Mutating a helical minibinder against PurS

The target is the phosphoribosylformylglycinamidine synthase subunit PurS from Alicyclobacillaceae: MKFEVKVRVWLKPSVFDPQGRAVENALHTLGYGDVDRVRVGKYMELAVEAADRAEAEAKVAEMCERVLCNPVVETYDFTLAAAGAAKAGDGQ

The starting design is a minibinder of 63 residues: SPELARRMRELEAIKRAGNRLVEEGARGELSPEEFLRQFFQYDDNVMDAIAAVMEALREEARQ

Here is the predicted structure of the unmutated complex.
Amino acid sequence: MKFEVKVRVWLKPSVFDPQGRAVENALHTLGYGDVDRVRVGKYMELAVEAADRAEAEAKVAEMCERVLCNPVVETYDFTLAAAGAAKAGDGQ
Amino acid sequence: SPELARRMRELEAIKRAGNRLVEEGARGELSPEEFLRQFFQYDDNVMDAIAAVMEALREEARQ
């Protein structure tokens, strides 16, 4: 069974985000002075094959912990959906 | 596989370098401009290493 996965990875709240600070400063210069706490992260889309949702969740969590995320300084979350009956995008 | 293990070690080394960079930035040991520049380089390096690990996993799955 194929699952569509959307993964977000970003620096933990306690970790200073230099990209977020740079964006925040630029927005302040453009007149958005009440914008605060900008964070910048990574977004990844992928598909996994699994027997059921629970197995898919375990696989994705493992990939995040081992590969996609640096768990010392970053956090992640993800969402899963079974590949729908709607038009399949790539034919796999 | 030896190739997967090698690429995993490379990824881990890049992650450790990222940890040190973040610590240096938090301690004010880098100018904001230098921290931002090094963070972009780290981000590029980690994404390349992730891609290399994923490719090795795909190659292993063909066996």

Every structure and every effect on binding described here is computed, not measured.

The site on PurS has roughly two sides. One runs from helical Arg66, Val67 and Leu68 into a loop carrying Cys69, Asn70, Val72 and Val73. The other takes in strand residue Leu11, loop residues Val15 and Phe16, and helical Pro18, Gln19 and Ala22. The binder's first helix lies mostly against the Asn70 side, while its second spans both and also meets target Lys42, on a strand. Each round mutates the best design so far, which I call the template.

Round 1 builds V53L from the starting design, and the variant is predicted to be the weaker binder. Binder Val53, in the second helix, rests against target Val67. Leucine is also hydrophobic but reaches farther, and with it the binder has no reliable placement on the target, so space here may be limited. Val53 stays.

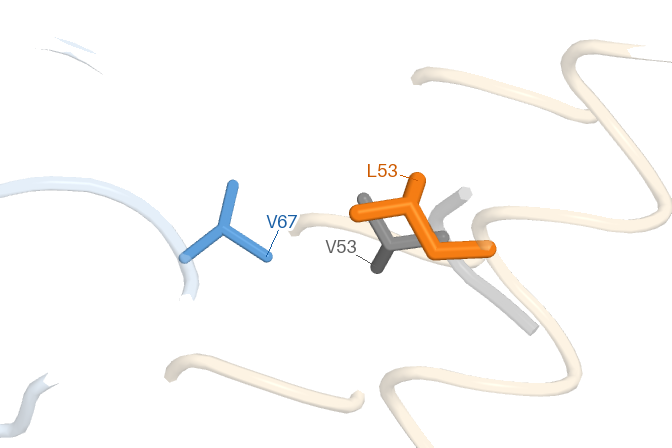
V53L beside target Val67, with the old side chain in gray, the new one in orange and the target's residues in blue. The close-ups each come from a single predicted structure, whose polar contacts are dashed; the text counts only contacts that most of the models share.

In round 2, M47Q lowers the binder's predicted affinity. Binder Met47, also in the second helix, lies against target Lys42. The variant yields no trustworthy complex to inspect, but methionine plausibly suits the hydrocarbon stem of a lysine better than a polar amide does. The mutation is dropped.

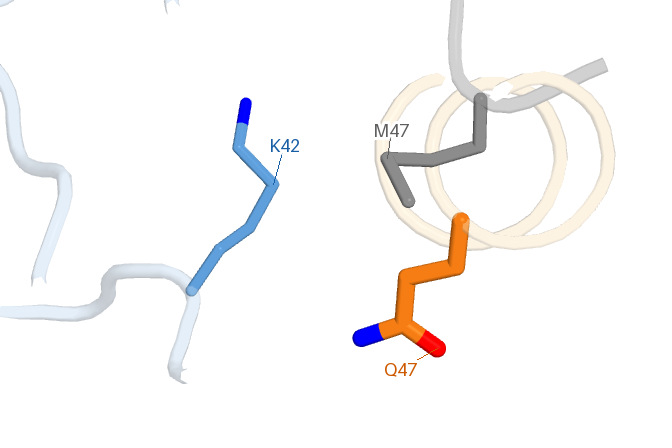
M47Q shown with target Lys42.

Round 3 introduces D43W, after which the modelled complex is about equally stable. Binder Asp43, in the second helix, forms a salt bridge with target Lys42. Tryptophan gives that up and instead spreads over target Gln19, Val40, Gly41 and Lys42, while binder Tyr42 gains a hydrogen bond to target Asn70. The new contacts seem to roughly repay the lost charge pair, and the template keeps Asp43.

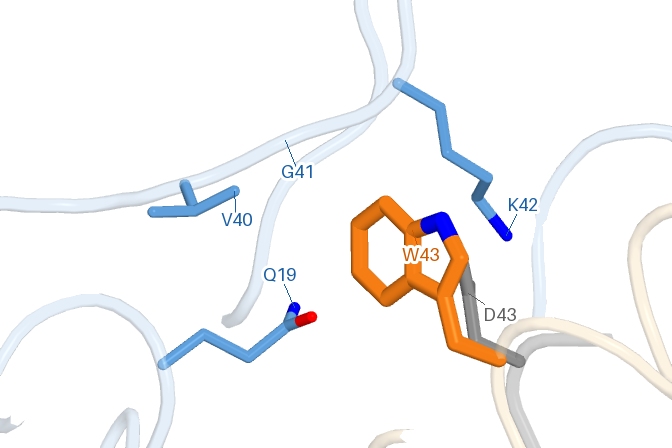
D43W with target Gln19, Val40, Gly41 and Lys42.

Bearing M8L+V46W in round 4, the binder is expected to bind less strongly. Both positions are at the margins of the interface: Met8, in the binder's first helix, grazes target Arg66 and Val67, and Val46, in its second, just reaches target Lys42. No dependable binding mode emerges for the pair. The bulky tryptophan may be hard to accommodate, but either mutation could be responsible, and neither is kept.

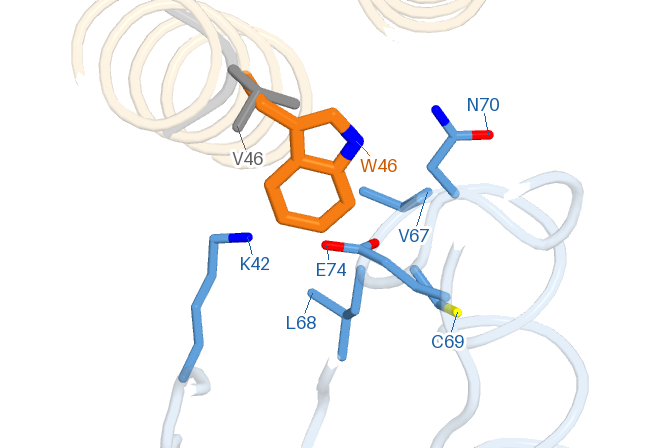
V46W laid onto the template's pose, with target Lys42, Val67, Leu68, Cys69, Asn70 and Glu74.

In round 5, F35W+I50Y reduces predicted affinity. On the binder's second helix, Phe35 sits against target Phe16 and Pro18, and Ile50 against target Val67 and Leu68. Both replacements add bulk and a polar group to a nonpolar contact, which may be why the variant cannot be placed with confidence. Their effects cannot be separated, and the template is unchanged.

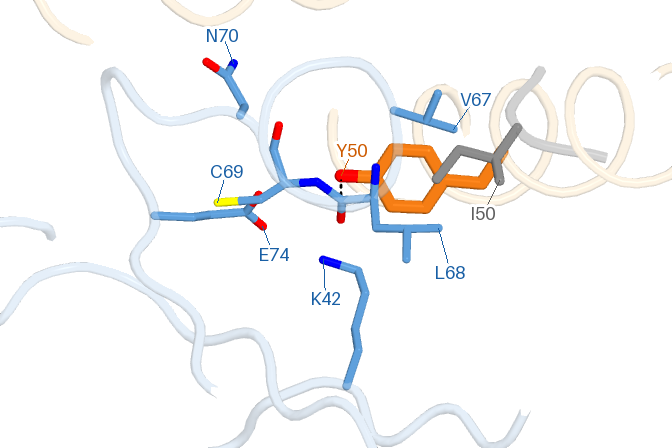
I50Y with target Lys42, Val67, Leu68, Cys69, Asn70 and Glu74.

Round 6 is F39I+I50M, and the predicted outcome is a loss of affinity. Binder Phe39, in the second helix, covers target Leu11, Pro18 and Gln19, and isoleucine offers a smaller surface with no ring. Methionine swaps the branched side chain facing target Val67 and Leu68 for a more flexible one. Either could loosen the fit, though the variant's contacts are too uncertain to tell. Both are discarded.

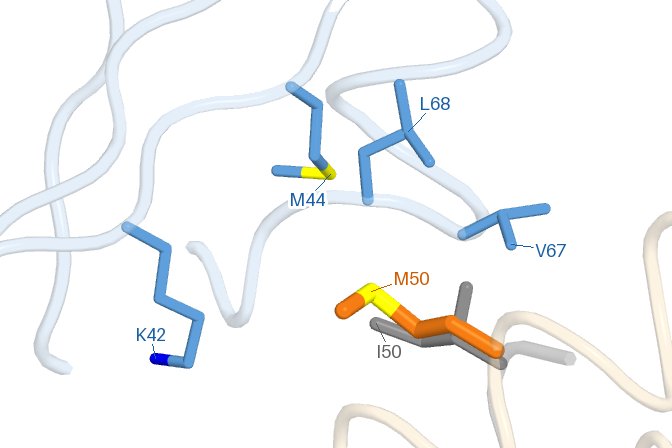
I50M among target Lys42, Met44, Val67 and Leu68.

Round 7 makes M8D from the same template and gives a weaker binder in the prediction. Binder Met8 only brushes target Arg66 and Val67, yet with aspartate there is no convincing bound arrangement, despite the nearby arginine. So light a contact does not explain the result, although aspartate's poor fit to helices might contribute. Met8 is retained.

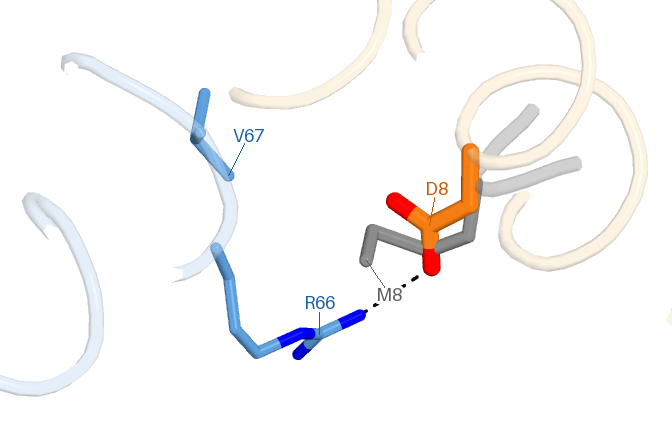
M8D next to target Arg66 and Val67.

In round 8, F39W+L57M renders the binder far more potent in predicted binding. Where binder Phe39 touches target Leu11, Pro18 and Gln19, Trp39 rests on just Leu11 and Pro18. Position 57, late in the binder's second helix, makes no consistent target contact as leucine or methionine. It is tempting to infer that the broad indole fits the leucine and proline better, but methionine could act indirectly, and neither mutation is tested alone. The double mutant becomes the template.

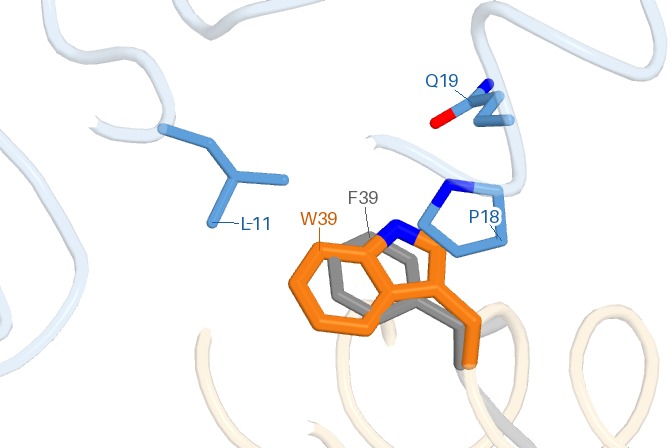
F39W with target Leu11, Pro18 and Gln19.

Following L11R+I50R in round 9, the computed complex is far less stable. The binder's own Leu11, in the first helix, meets target Val67, and binder Ile50 meets Val67 and Leu68. With arginines there, the binder finds no well-defined position. Burying charge against this hydrophobic patch is a likely cost, though the share of each mutation is unknown. Neither goes forward.

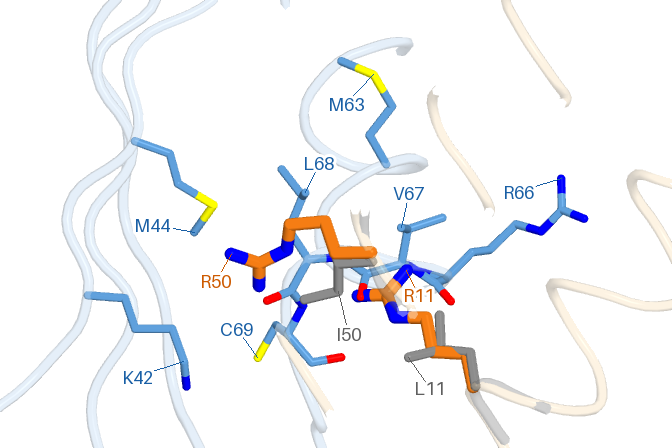
L11R+I50R laid onto the template's pose, with target Lys42, Met44, Met63 and Arg66 through Cys69.

With N19F in round 10, the binder is predicted to bind much less strongly. Binder Asn19, in the first helix, hydrogen bonds to target Asn70 and leans on Val72. A phenyl ring cannot make that bond and needs more room, and either could account for the lack of a credible complex. The template keeps Asn19.

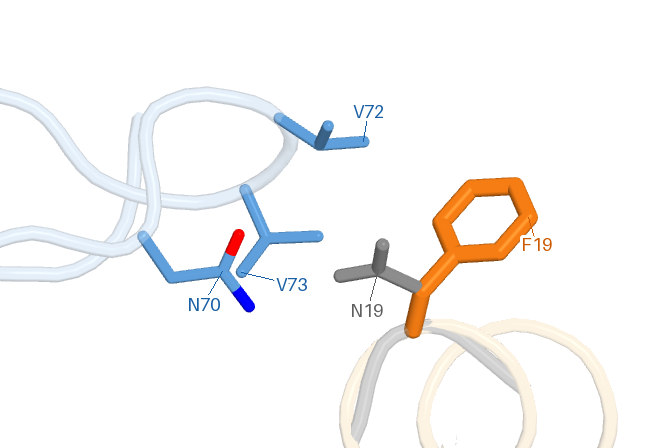
N19F overlaid on the template's pose, near target Asn70, Val72 and Val73.

In round 11, N19L sharply reduces expected affinity, again leaving the binding mode unresolved. Leucine is much nearer to asparagine in size and could in principle suit target Val72, so bulk alone is an unlikely explanation. What it shares with phenylalanine is a side chain unable to hydrogen bond to target Asn70, which points to that bond as important. N19L is set aside.

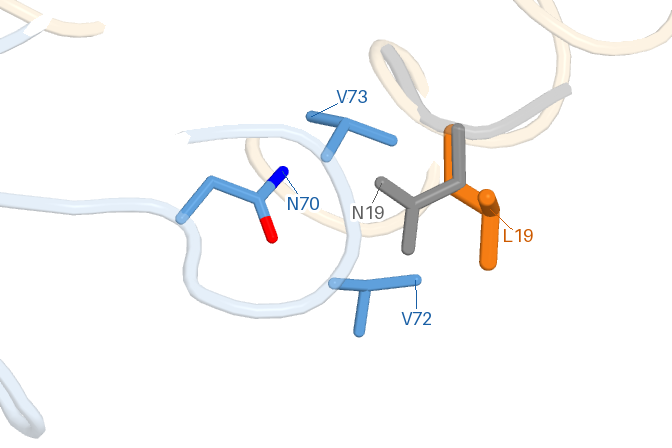
N19L with target Asn70, Val72 and Val73.

For K15L, in round 12, the prediction is a large loss of affinity. Binder Lys15, in the first helix, hydrogen bonds to the backbone of target Arg66, Val67 and Cys69. It also lies against target Asn70 and bonds to it through its own backbone. A lysine amine is well suited to the carbonyls left exposed where a helix turns into a loop. Leucine has neither the reach nor the donor group, which probably explains why no reliable complex is found. Lys15 stays.

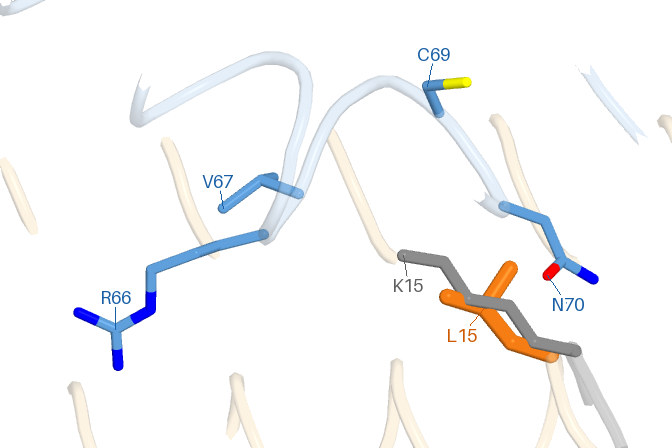
K15L with target Arg66, Val67, Cys69 and Asn70.

Round 13 builds N19D+D43E, and it is modelled as much the weaker binder. Both changes look conservative, but aspartate lacks the amide donor that binder Asn19 can offer target Asn70, and glutamate lengthens the side chain that pairs with target Lys42. With no secure placement and neither mutation tried singly, I cannot say which matters more. The pair is rejected.

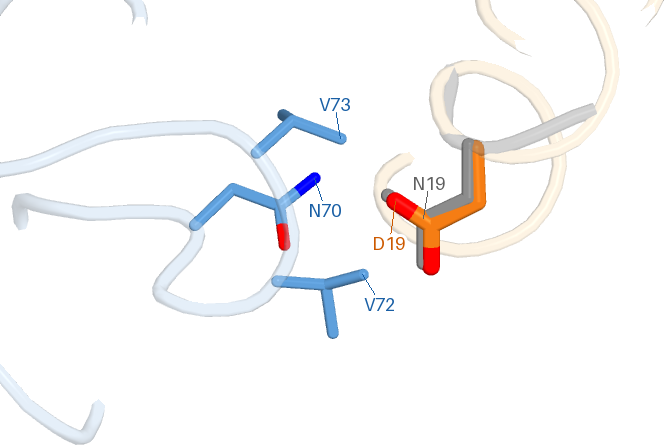
N19D laid onto the template's pose, with target Asn70, Val72 and Val73.

In round 14, W39F+I50F leaves the binder far less potent in predicted binding, with no clear bound geometry. The first mutation returns the smaller ring to the position facing target Leu11 and Pro18, and the second puts a rigid aromatic where binder Ile50 meets target Val67 and Leu68. Binder Met57 is still present and does not rescue the combination, but I50F prevents this from being a clean test of Trp39. The template holds.

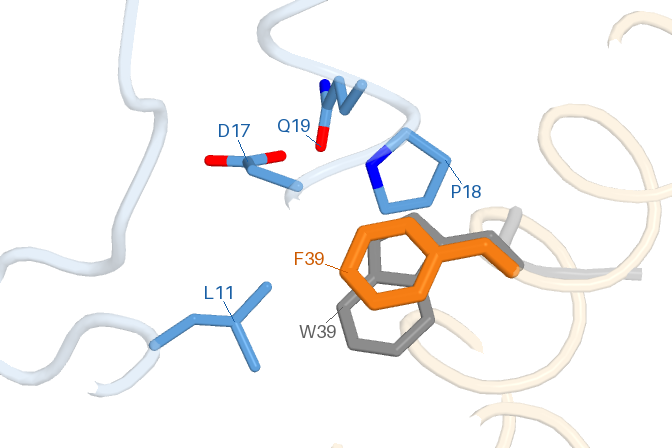
W39F overlaid on the template's pose, with target Leu11, Asp17, Pro18 and Gln19.

After M54Y in round 15, the complex is predicted to be far less stable. Binder Met54, in the second helix, makes only glancing contact with target Val67, and the variant's position is uncertain, so the contacts do not account for a loss this large. A stiff ring may simply not fit where a flexible methionine does. Met54 is kept.

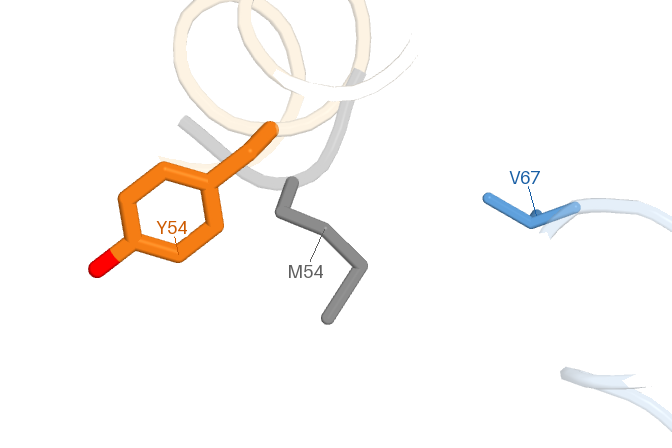
M54Y beside target Val67.

Carrying F40L in round 16, the binder is predicted to bind more strongly. Position 40, in the binder's second helix, rests on target Gln19 both before and after. The new contact appears elsewhere, as a hydrogen bond from binder Tyr42 to target Asn70. The smaller side chain may let the helix settle a little differently. The same bond appears with D43W without a net gain, however, so it may not be the whole explanation. F40L joins the template.

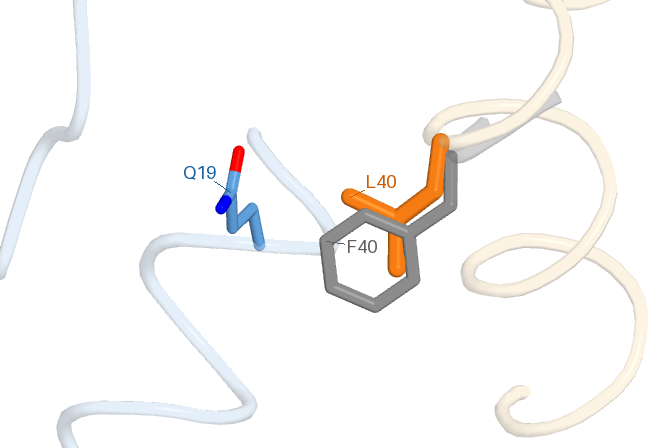
F40L with target Gln19.

Round 17 tries N19F on this updated template, and it greatly reduces predicted affinity. This time the contacts can be read: binder Phe19 lies against target Val72 and Val73, and its position no longer supplies a hydrogen bond to Asn70. Added hydrophobic contact apparently does not make up for the polar one, in line with the earlier mutations here. Asn19 stays.

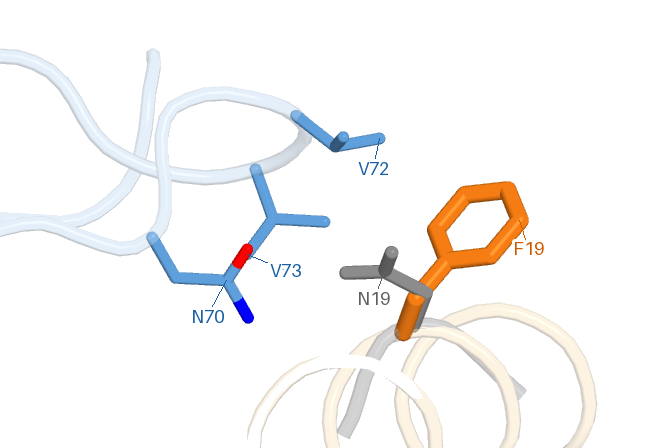
N19F with target Asn70, Val72 and Val73.

The best design overall carries F39W+F40L+L57M and is predicted to bind far better than the start, with a confidently modelled interface: SPELARRMRELEAIKRAGNRLVEEGARGELSPEEFLRQWLQYDDNVMDAIAAVMEAMREEARQ

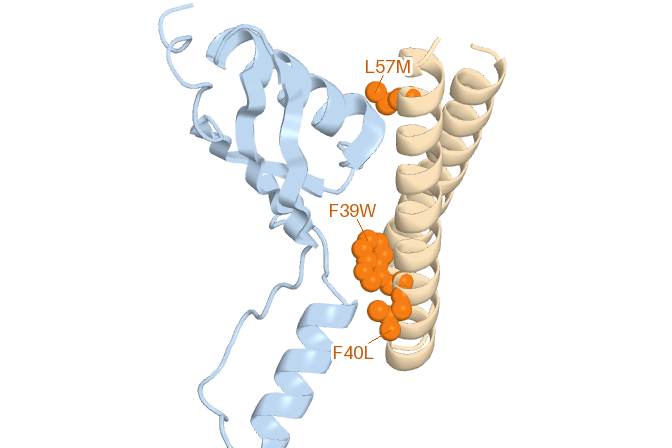
The whole final complex, with the target in pale blue, the binder in pale orange and the side chains that differ from the start as orange spheres.

Against this site, the predictions favor a binder with precise polar contacts surrounded by hydrophobic ones. On the first helix, that means Lys15 reaching the backbone of target Arg66, Val67 and Cys69, and Asn19 bonding to target Asn70. Around target Val67 and Leu68, they favor the aliphatic set of binder Leu11, Ile50 and Val53. On the other side, they favor leucine over phenylalanine at binder position 40, against target Gln19, and Trp39 over target Leu11 and Pro18, although that gain is seen only together with binder Met57.

Target Lys42 is served by binder Met47 and Asp43, with tryptophan an about equal alternative at 43. Binder Val22, Phe35 and Leu36 add nonpolar contact and Tyr42 bonds to target Asn70, but none of these is tested alone. The predictions argue most clearly against hydrophobic replacements at binder positions 15 and 19. They also disfavor glutamine at 47, leucine at 53 and every combination tried that replaces Ile50. Even the lightly engaged Met8 and Met54 call for care, since aspartate at the first and tyrosine at the second both lower predicted affinity.